# Reading a nanobody's interface with a DUF2147 protein

A lone tryptophan sits in one strand of the binding site on our target, a DUF2147 domain-containing protein. The site combines largely nonpolar strands with loops rich in charged and polar residues, and the binder is a nanobody.

Target sequence: MACTKTLVIAISAALLAAPPAFAQGAGEPTGVWLTQSGDARVKVSKCGGGICGVIVGLKEPIDQATGKPQVDDKNPDPALKKRPMIGLPLFSGMQPASPNKWSGQIYNADDGSSYASTVSLAGPDTLRVEGCVGALCGGENWTRVGR

Starting binder: EVQLVESGGGVVQPGGSLRLSCAASGFPIGLHYLYWYRQAAGIERELIASIKINGRTDYVKSVKGRFTISRDNSENTMYLQMNSLRAEDTGLYYCAKTQTEVILGNLIVDEDLLYWGQGTLVTVSS

The two are predicted to dock like this:
Amino acid sequence: MACTKTLVIAISAALLAAPPAFAQGAGEPTGVWLTQSGDARVKVSKCGGGICGVIVGLKEPIDQATGKPQVDDKNPDPALKKRPMIGLPLFSGMQPASPNKWSGQIYNADDGSSYASTVSLAGPDTLRVEGCVGALCGGENWTRVGR
Amino acid sequence: EVQLVESGGGVVQPGGSLRLSCAASGFPIGLHYLYWYRQAAGIERELIASIKINGRTDYVKSVKGRFTISRDNSENTMYLQMNSLRAEDTGLYYCAKTQTEVILGNLIVDEDLLYWGQGTLVTVSS
């Protein structure tokens, strides 16, 4: 059948029906995320083959006791106690562990400690952030609020 | 269901000791920040001691050195050992916890969002 031109065109178009290579941020950990408590916004970005996260906003940016911007005053290192909370790295270089999952350490500015942690995409707008204290493991969901 | 039940309050002479317990159910205490507050008659509740998930403790100046907060994760119970009691320590003692798990931080503690026990009365009198 010499007149099957439409068959060739249909095959070419049908093979590109899946938009997987251009999932424009739908499966990406990068962006701005609101913590479950609503206390902070965290910008997640690519760094060193993994992901980094920094505080970019706070519900309460001014420490009411001092009248000054919140600082990392629970940090055990005296040289770091005065660094601003906005701009604070919560995680630096969490490495890929499996598809949509990263592992490393997360810093808790409330107590000045770091914890072993995993970060995973639970959906396009939901980031599951988990950590362990010894045998006890728990976590929270962060909600995407920006690119 | 979440419950915090304080016990161990009572009447004690100045210089005496008491040990308060806060029995928790419905959640693992090791994933929450835990607090002791006290309230004297006619005064707002005041935070007196805290214990965080990494075991870090903090105390207000008036009780530091005399009171010790601790927890037993296997018994799901928090304690307050109170030594060298004074008349000004008289009041209703409450345990409290964060509403959410705090492994990743609750960067700004909102006391309006704490979960509270019912309180146990401590009376220090001669």

All structures and binding effects here are computed, and none is measured. Each variant is built on and compared with the reference, the best design so far. Numbering is sequential along each chain, and residues belong to the binder unless marked as the target's.

## 1. Position 30

Problem: How would G to V at position 30 change the binder's engagement with the target?

Solution: It strengthens predicted engagement. In CDR1, glycine only grazes target L136, while valine brushes both target V133 and L136. E101 also gains contact with target G138. A little more nonpolar surface may suit this hydrophobic patch, and V30 is carried forward.

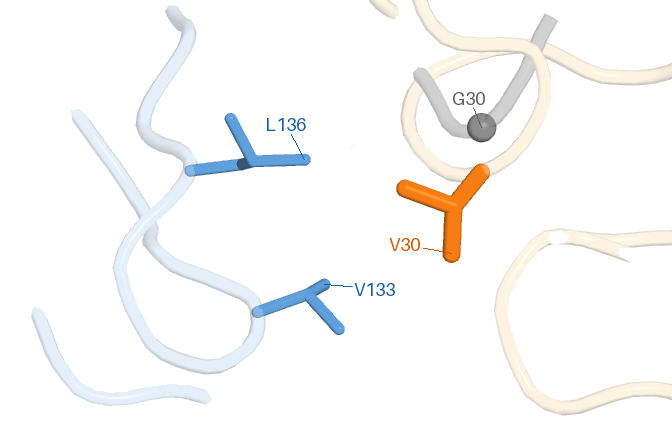
G to V at position 30, with the old residue gray, the new one orange, and target V133 and L136 blue. Here and below, any dashes link polar atoms that lie close in one sampled model; the description keeps to bonds found in a majority of the models.

## 2. Position 33

Problem: What does Y to K at position 33 do to affinity?

Solution: It raises predicted affinity greatly. The CDR1 tyrosine hydrogen-bonds to target D110, whereas lysine forms a salt bridge with it. N54 and R56 gain hydrogen bonds to target D111, though I103 and L104 lose some packing. The charge pairing probably outweighs that loss, and K33 joins the reference.

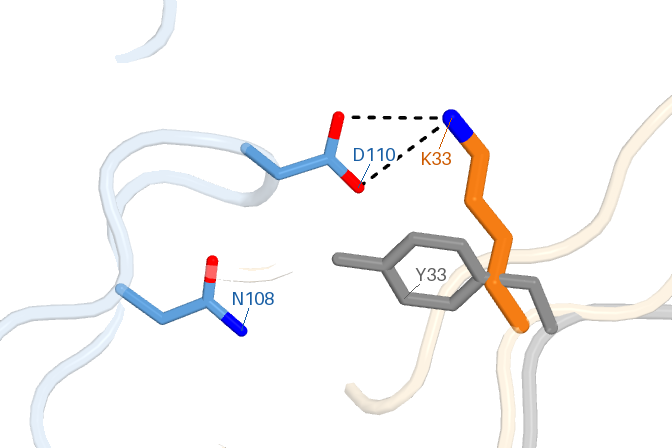
Y to K at position 33, beside target N108 and D110.

## 3. Positions 104 and 106

Problem: Would you expect L to S at position 104, with N to K at position 106, to help?

Solution: No, the pair is predicted to hinder engagement severely. In the reference's CDR3, L104 rests against target T35 and L90, and N106 skims target S37, D39 and D110. The variant cannot be placed reliably, so its contacts are unknown. Losing leucine's hydrophobic bulk is one possible cause. Neither mutation is kept.

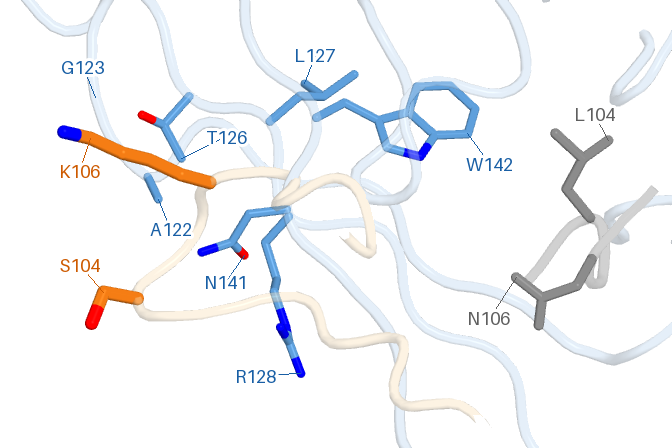
L to S at position 104 and N to K at position 106, overlaid on the reference pose, with target residues including L127, R128 and W142.

## 4. Position 53

Problem: With I to R at position 53, in which direction does binding move?

Solution: Sharply downward, by prediction. In CDR2, isoleucine packs against target Y115, while arginine makes only glancing contact with target N108, D111 and Y115. Neighbouring K52 and N54 lose hydrogen bonds too. A long, charged side chain seems a poor substitute for compact nonpolar packing, so I53 stays.

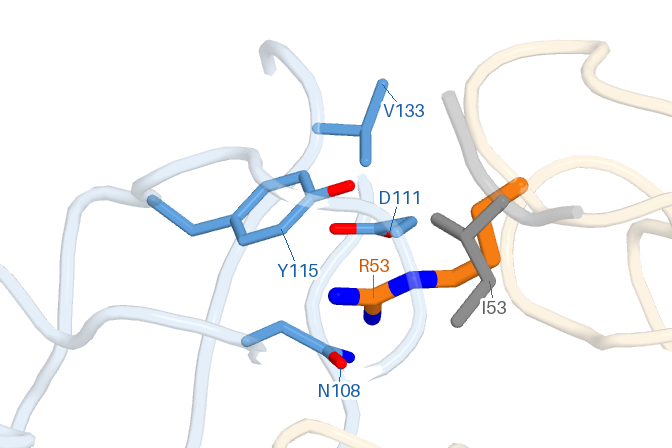
I to R at position 53, near target N108, D111, Y115 and V133.

## 5. Position 105

Problem: What does G to V at position 105 do to binding?

Solution: It strengthens modelled binding. Glycine hardly reaches target D39, N108 and D110, but valine settles against target A40. N106 gains packing with target D110, and L107 with target L58 and Q70, while I103 and L104 give up contacts. Valine may fill a small space and reseat CDR3. It is carried forward.

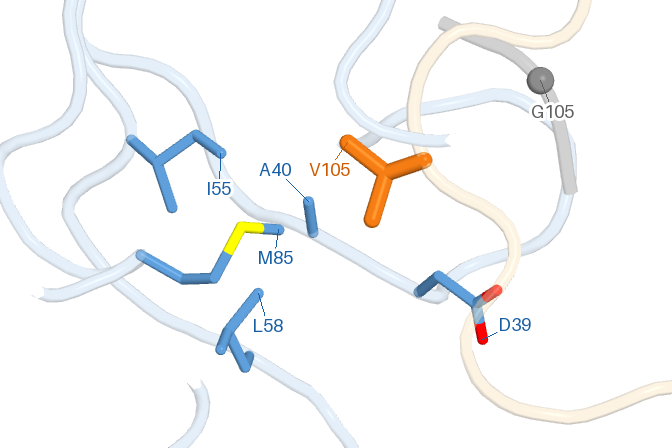
G to V at position 105, with the old binder overlaid on the new pose, near target D39, A40 and L58.

## 6. Position 106

Problem: How would N to L at position 106 change engagement?

Solution: It leaves predicted engagement about the same. Asparagine lies against target D110, whereas leucine only brushes target S37, D39 and D110. New hydrogen bonds from T100 to target E140 and from E101 to target G139 may offset the looser contact. The reference keeps N106.

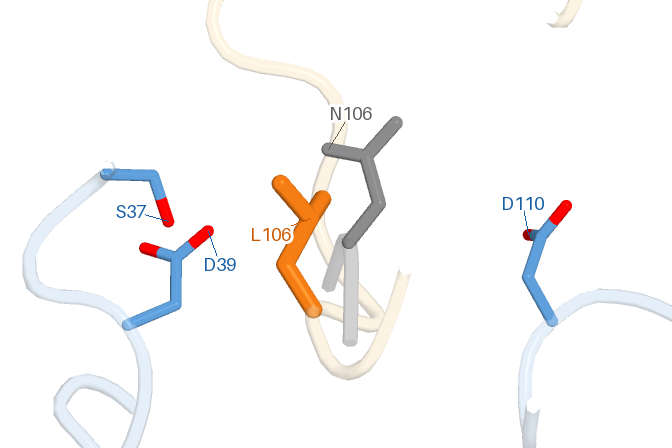
N to L at position 106, beside target S37, D39 and D110.

## 7. Position 31

Problem: What happens to affinity with L to T at position 31?

Solution: Computed affinity falls steeply. Leucine spans target V133 and L136, while the shorter, more polar threonine holds only the latter. V30 moves against target L136 but apparently cannot make up for leucine's coverage of the patch. L31 stays.

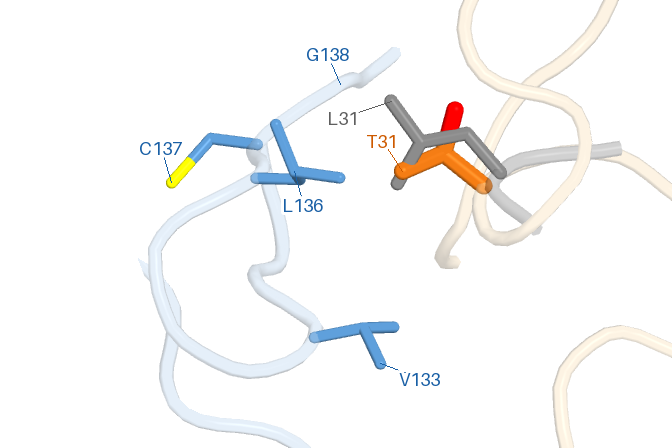
L to T at position 31, with target V133, L136, C137 and G138.

## 8. Position 103

Problem: Should I to Y at position 103 help the binder engage?

Solution: No, it is expected to hinder engagement. Both residues hydrogen-bond to target N108 through their backbone, so the contacts do not explain the loss. The reference is unchanged.

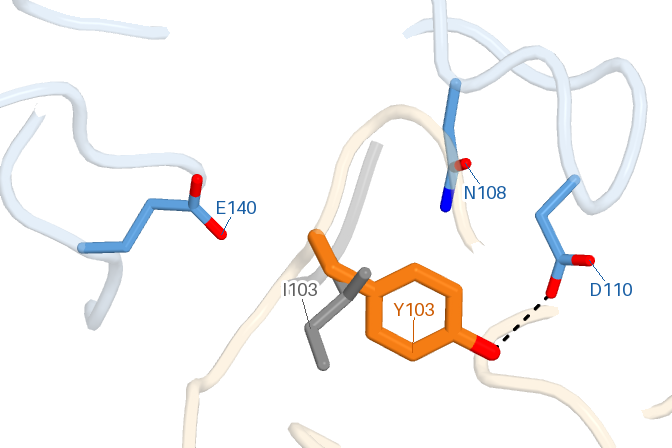
I to Y at position 103, near target N108, D110 and E140.

## 9. Positions 101 and 103

Problem: Which way does binding move with E to Y at position 101 and I to K at position 103?

Solution: Far downward, in the prediction. Y101 keeps glutamate's contact with target G138 and adds target G131. K103 gains a salt bridge to target D39 but loses the backbone hydrogen bond to target N108, and V102, V105 and L107 shed packing. The new contacts may come at the cost of CDR3's overall fit. Both mutations are dropped.

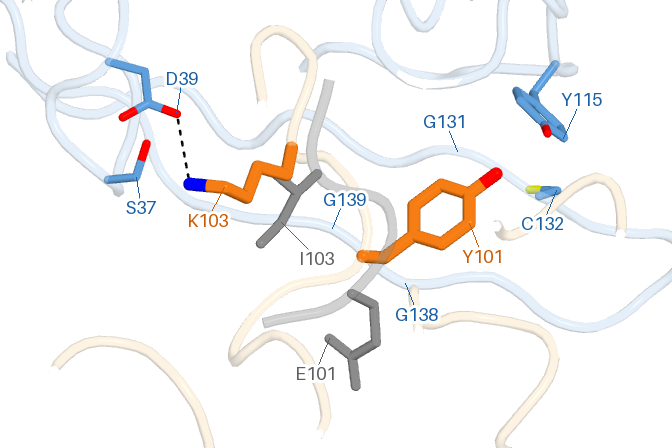
E to Y at position 101 and I to K at position 103, with target D39, G131 and G138.

## 10. Positions 33 and 108

Problem: What do K to Y at position 33 and I to Y at position 108 do to binding?

Solution: They greatly weaken predicted binding. Y33 hydrogen-bonds to target N108 and D110 but cannot form the salt bridge, and K52 loses its hold on target D110. Y108 retains isoleucine's contact with target E60 and adds a hydrogen bond to target Q70. Variant 2 points to losing K33 as a likely cause, while Y108's own effect is unknown. The reference stands.

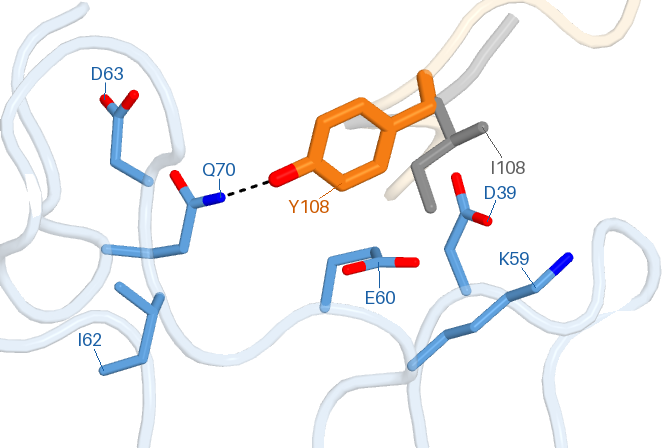
I to Y at position 108, near target D39, E60 and Q70.

## 11. Positions 101 and 104

Problem: How would E to R at position 101, with L to P at position 104, change engagement?

Solution: Modelled engagement becomes much weaker. R101 trades packing against target G138 for a salt bridge with target E140. In the current reference, L104 nestles against target I106, N108 and W142, and its backbone bonds to that of target A109 and D110. Proline makes only faint contact. Its rigid ring and missing amide hydrogen plausibly disrupt the pairing, although the mutations are not tested separately. Neither is kept.

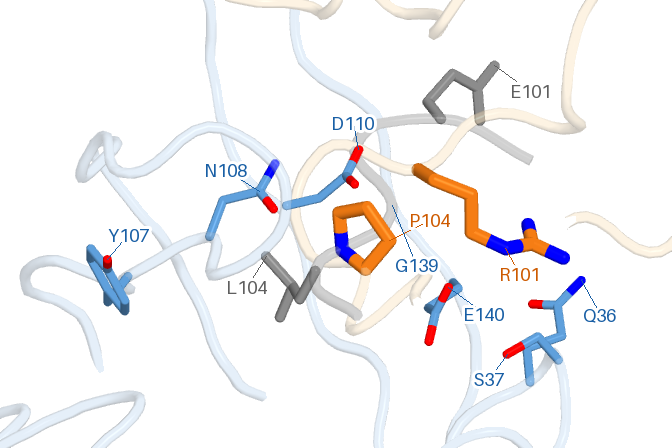
E to R at position 101 and L to P at position 104, with target N108, D110 and E140.

## 12. Positions 31 and 56

Problem: What do L to D at position 31 and R to K at position 56 do to affinity?

Solution: They reduce predicted affinity sharply. In the reference, L31 covers target V133 and L136, and R56 hydrogen-bonds to the backbone of target K74 and D111. No trustworthy pose emerges for the variant. A poor match between aspartate and the hydrophobic patch would fit variant 7, but K56 may contribute. Both are discarded.

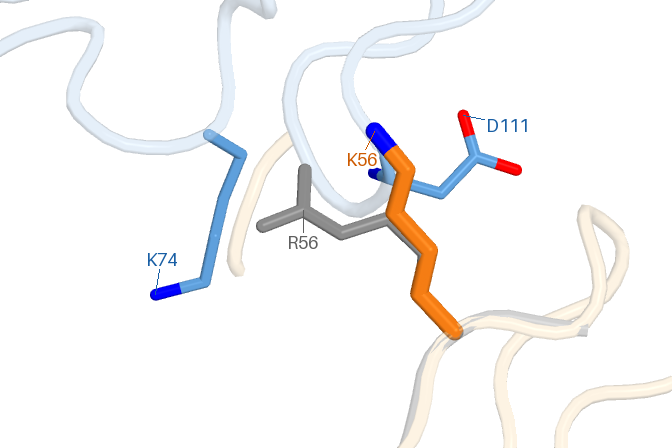
R to K at position 56, overlaid on the reference pose, beside target K74 and D111.

## 13. Position 54

Problem: Would you expect N to R at position 54 to help?

Solution: No, it is predicted to hinder engagement badly. Asparagine hydrogen-bonds with target D111, S113 and Y115. Arginine lies against target S113 and Y115 and bonds to the backbone of target S114, but the original network disappears, as does K52's hydrogen bond to target D110. Arginine is probably too long for this spot, and N54 stays.

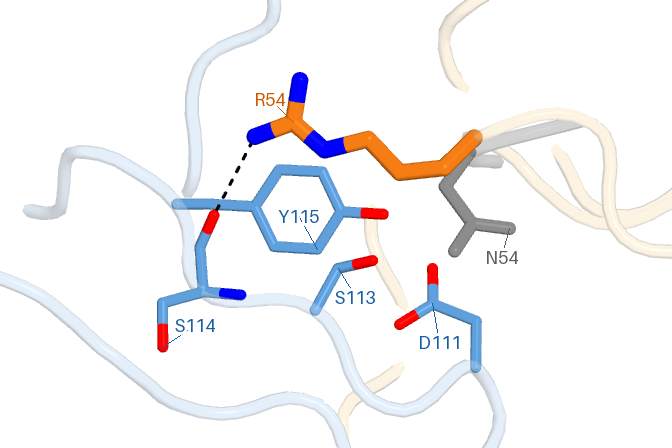
N to R at position 54, with target D111, S113, S114 and Y115.

## 14. Positions 58 and 100

Problem: In which direction do D to E at position 58 and T to V at position 100 move binding?

Solution: Upward: computed binding improves. D58 in CDR2 has no stable target contact, while glutamate, one methylene longer, reaches target K74 to form a salt bridge. V100 lies against target Q36 and E140 as threonine does, and V102 and V105 gain packing. Either mutation could be responsible, and both are carried forward.

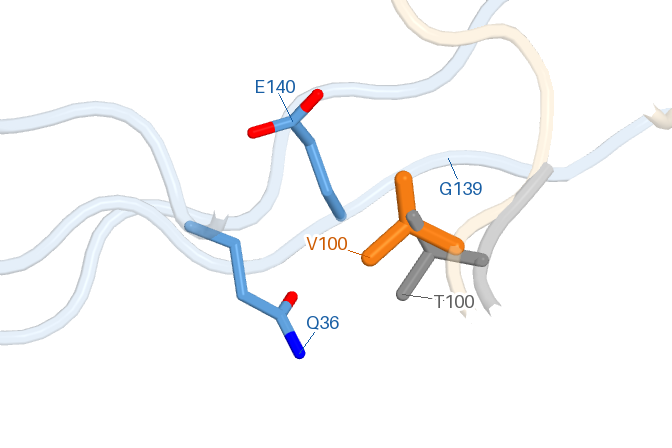
T to V at position 100, near target Q36, G139 and E140.

## 15. Positions 103 and 105

Problem: What do I to Y at position 103 and V to L at position 105 do to binding?

Solution: They weaken predicted binding. Y103 keeps the backbone bond to target N108 and adds a hydrogen bond to target S37. L105 meets target M85 in place of target D39 and A40, while L107 loses its own contact with that methionine. K52 gains a salt bridge to target D110, apparently to little avail. Y103 alone is unfavorable in variant 8, so leucine's share is uncertain. Neither is kept.

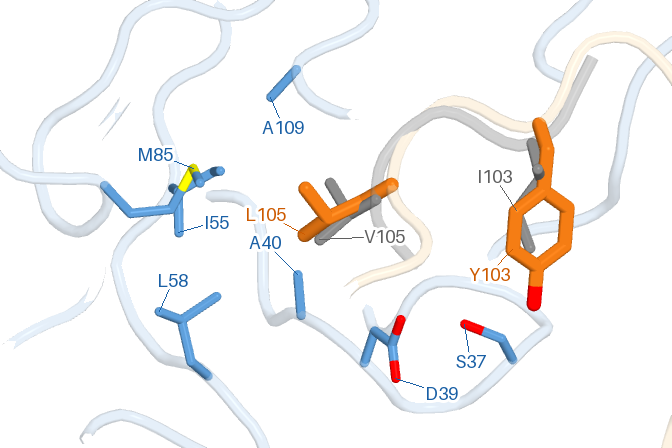
I to Y at position 103 and V to L at position 105, with target S37, D39, A40 and M85.

## The resulting design

Variant 14 is the best overall, carrying V30, K33, E58, V100 and V105. Its predicted binding is far better than the start's, and its interface is modelled with confidence.

Final binder: EVQLVESGGGVVQPGGSLRLSCAASGFPIVLHKLYWYRQAAGIERELIASIKINGRTEYVKSVKGRFTISRDNSENTMYLQMNSLRAEDTGLYYCAKTQVEVILVNLIVDEDLLYWGQGTLVTVSS

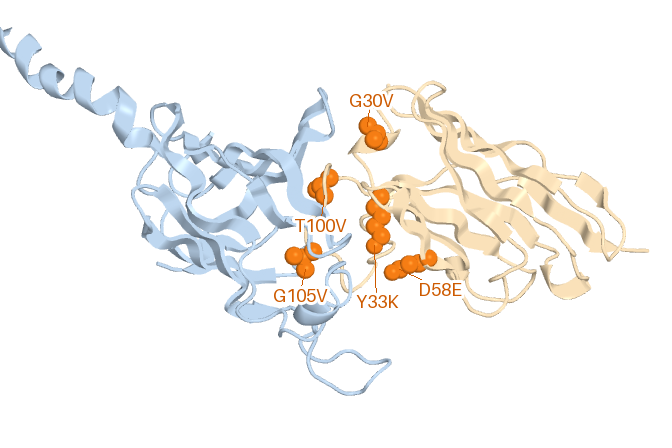
The final complex, with the target pale blue, the binder pale orange, and side chains that differ from the start as orange spheres.

## What this target wants

In CDR1, the predictions favor lysine at position 33 facing target D110, with nonpolar V30 and L31 beside target V133 and L136. In CDR2, they favor compact, hydrophobic I53 against target Y115 and short, polar N54 bonding to target D111 and S113. E58, which reaches target K74, is favored together with V100.

In CDR3, the favored design holds the backbone of I103 and L104 against target N108 to D110, with leucine contacting target I106 and W142 and a small hydrophobic V105 on target A40. Position 106 tolerates either asparagine or leucine.

The predictions argue against polar residues at position 31, arginine at 53 or 54, and tyrosine at 33 or 103. Serine or proline at 104 is also suspect, though each appears only alongside another mutation. A new salt bridge does not assure a predicted gain when surrounding packing and backbone hydrogen bonds are lost.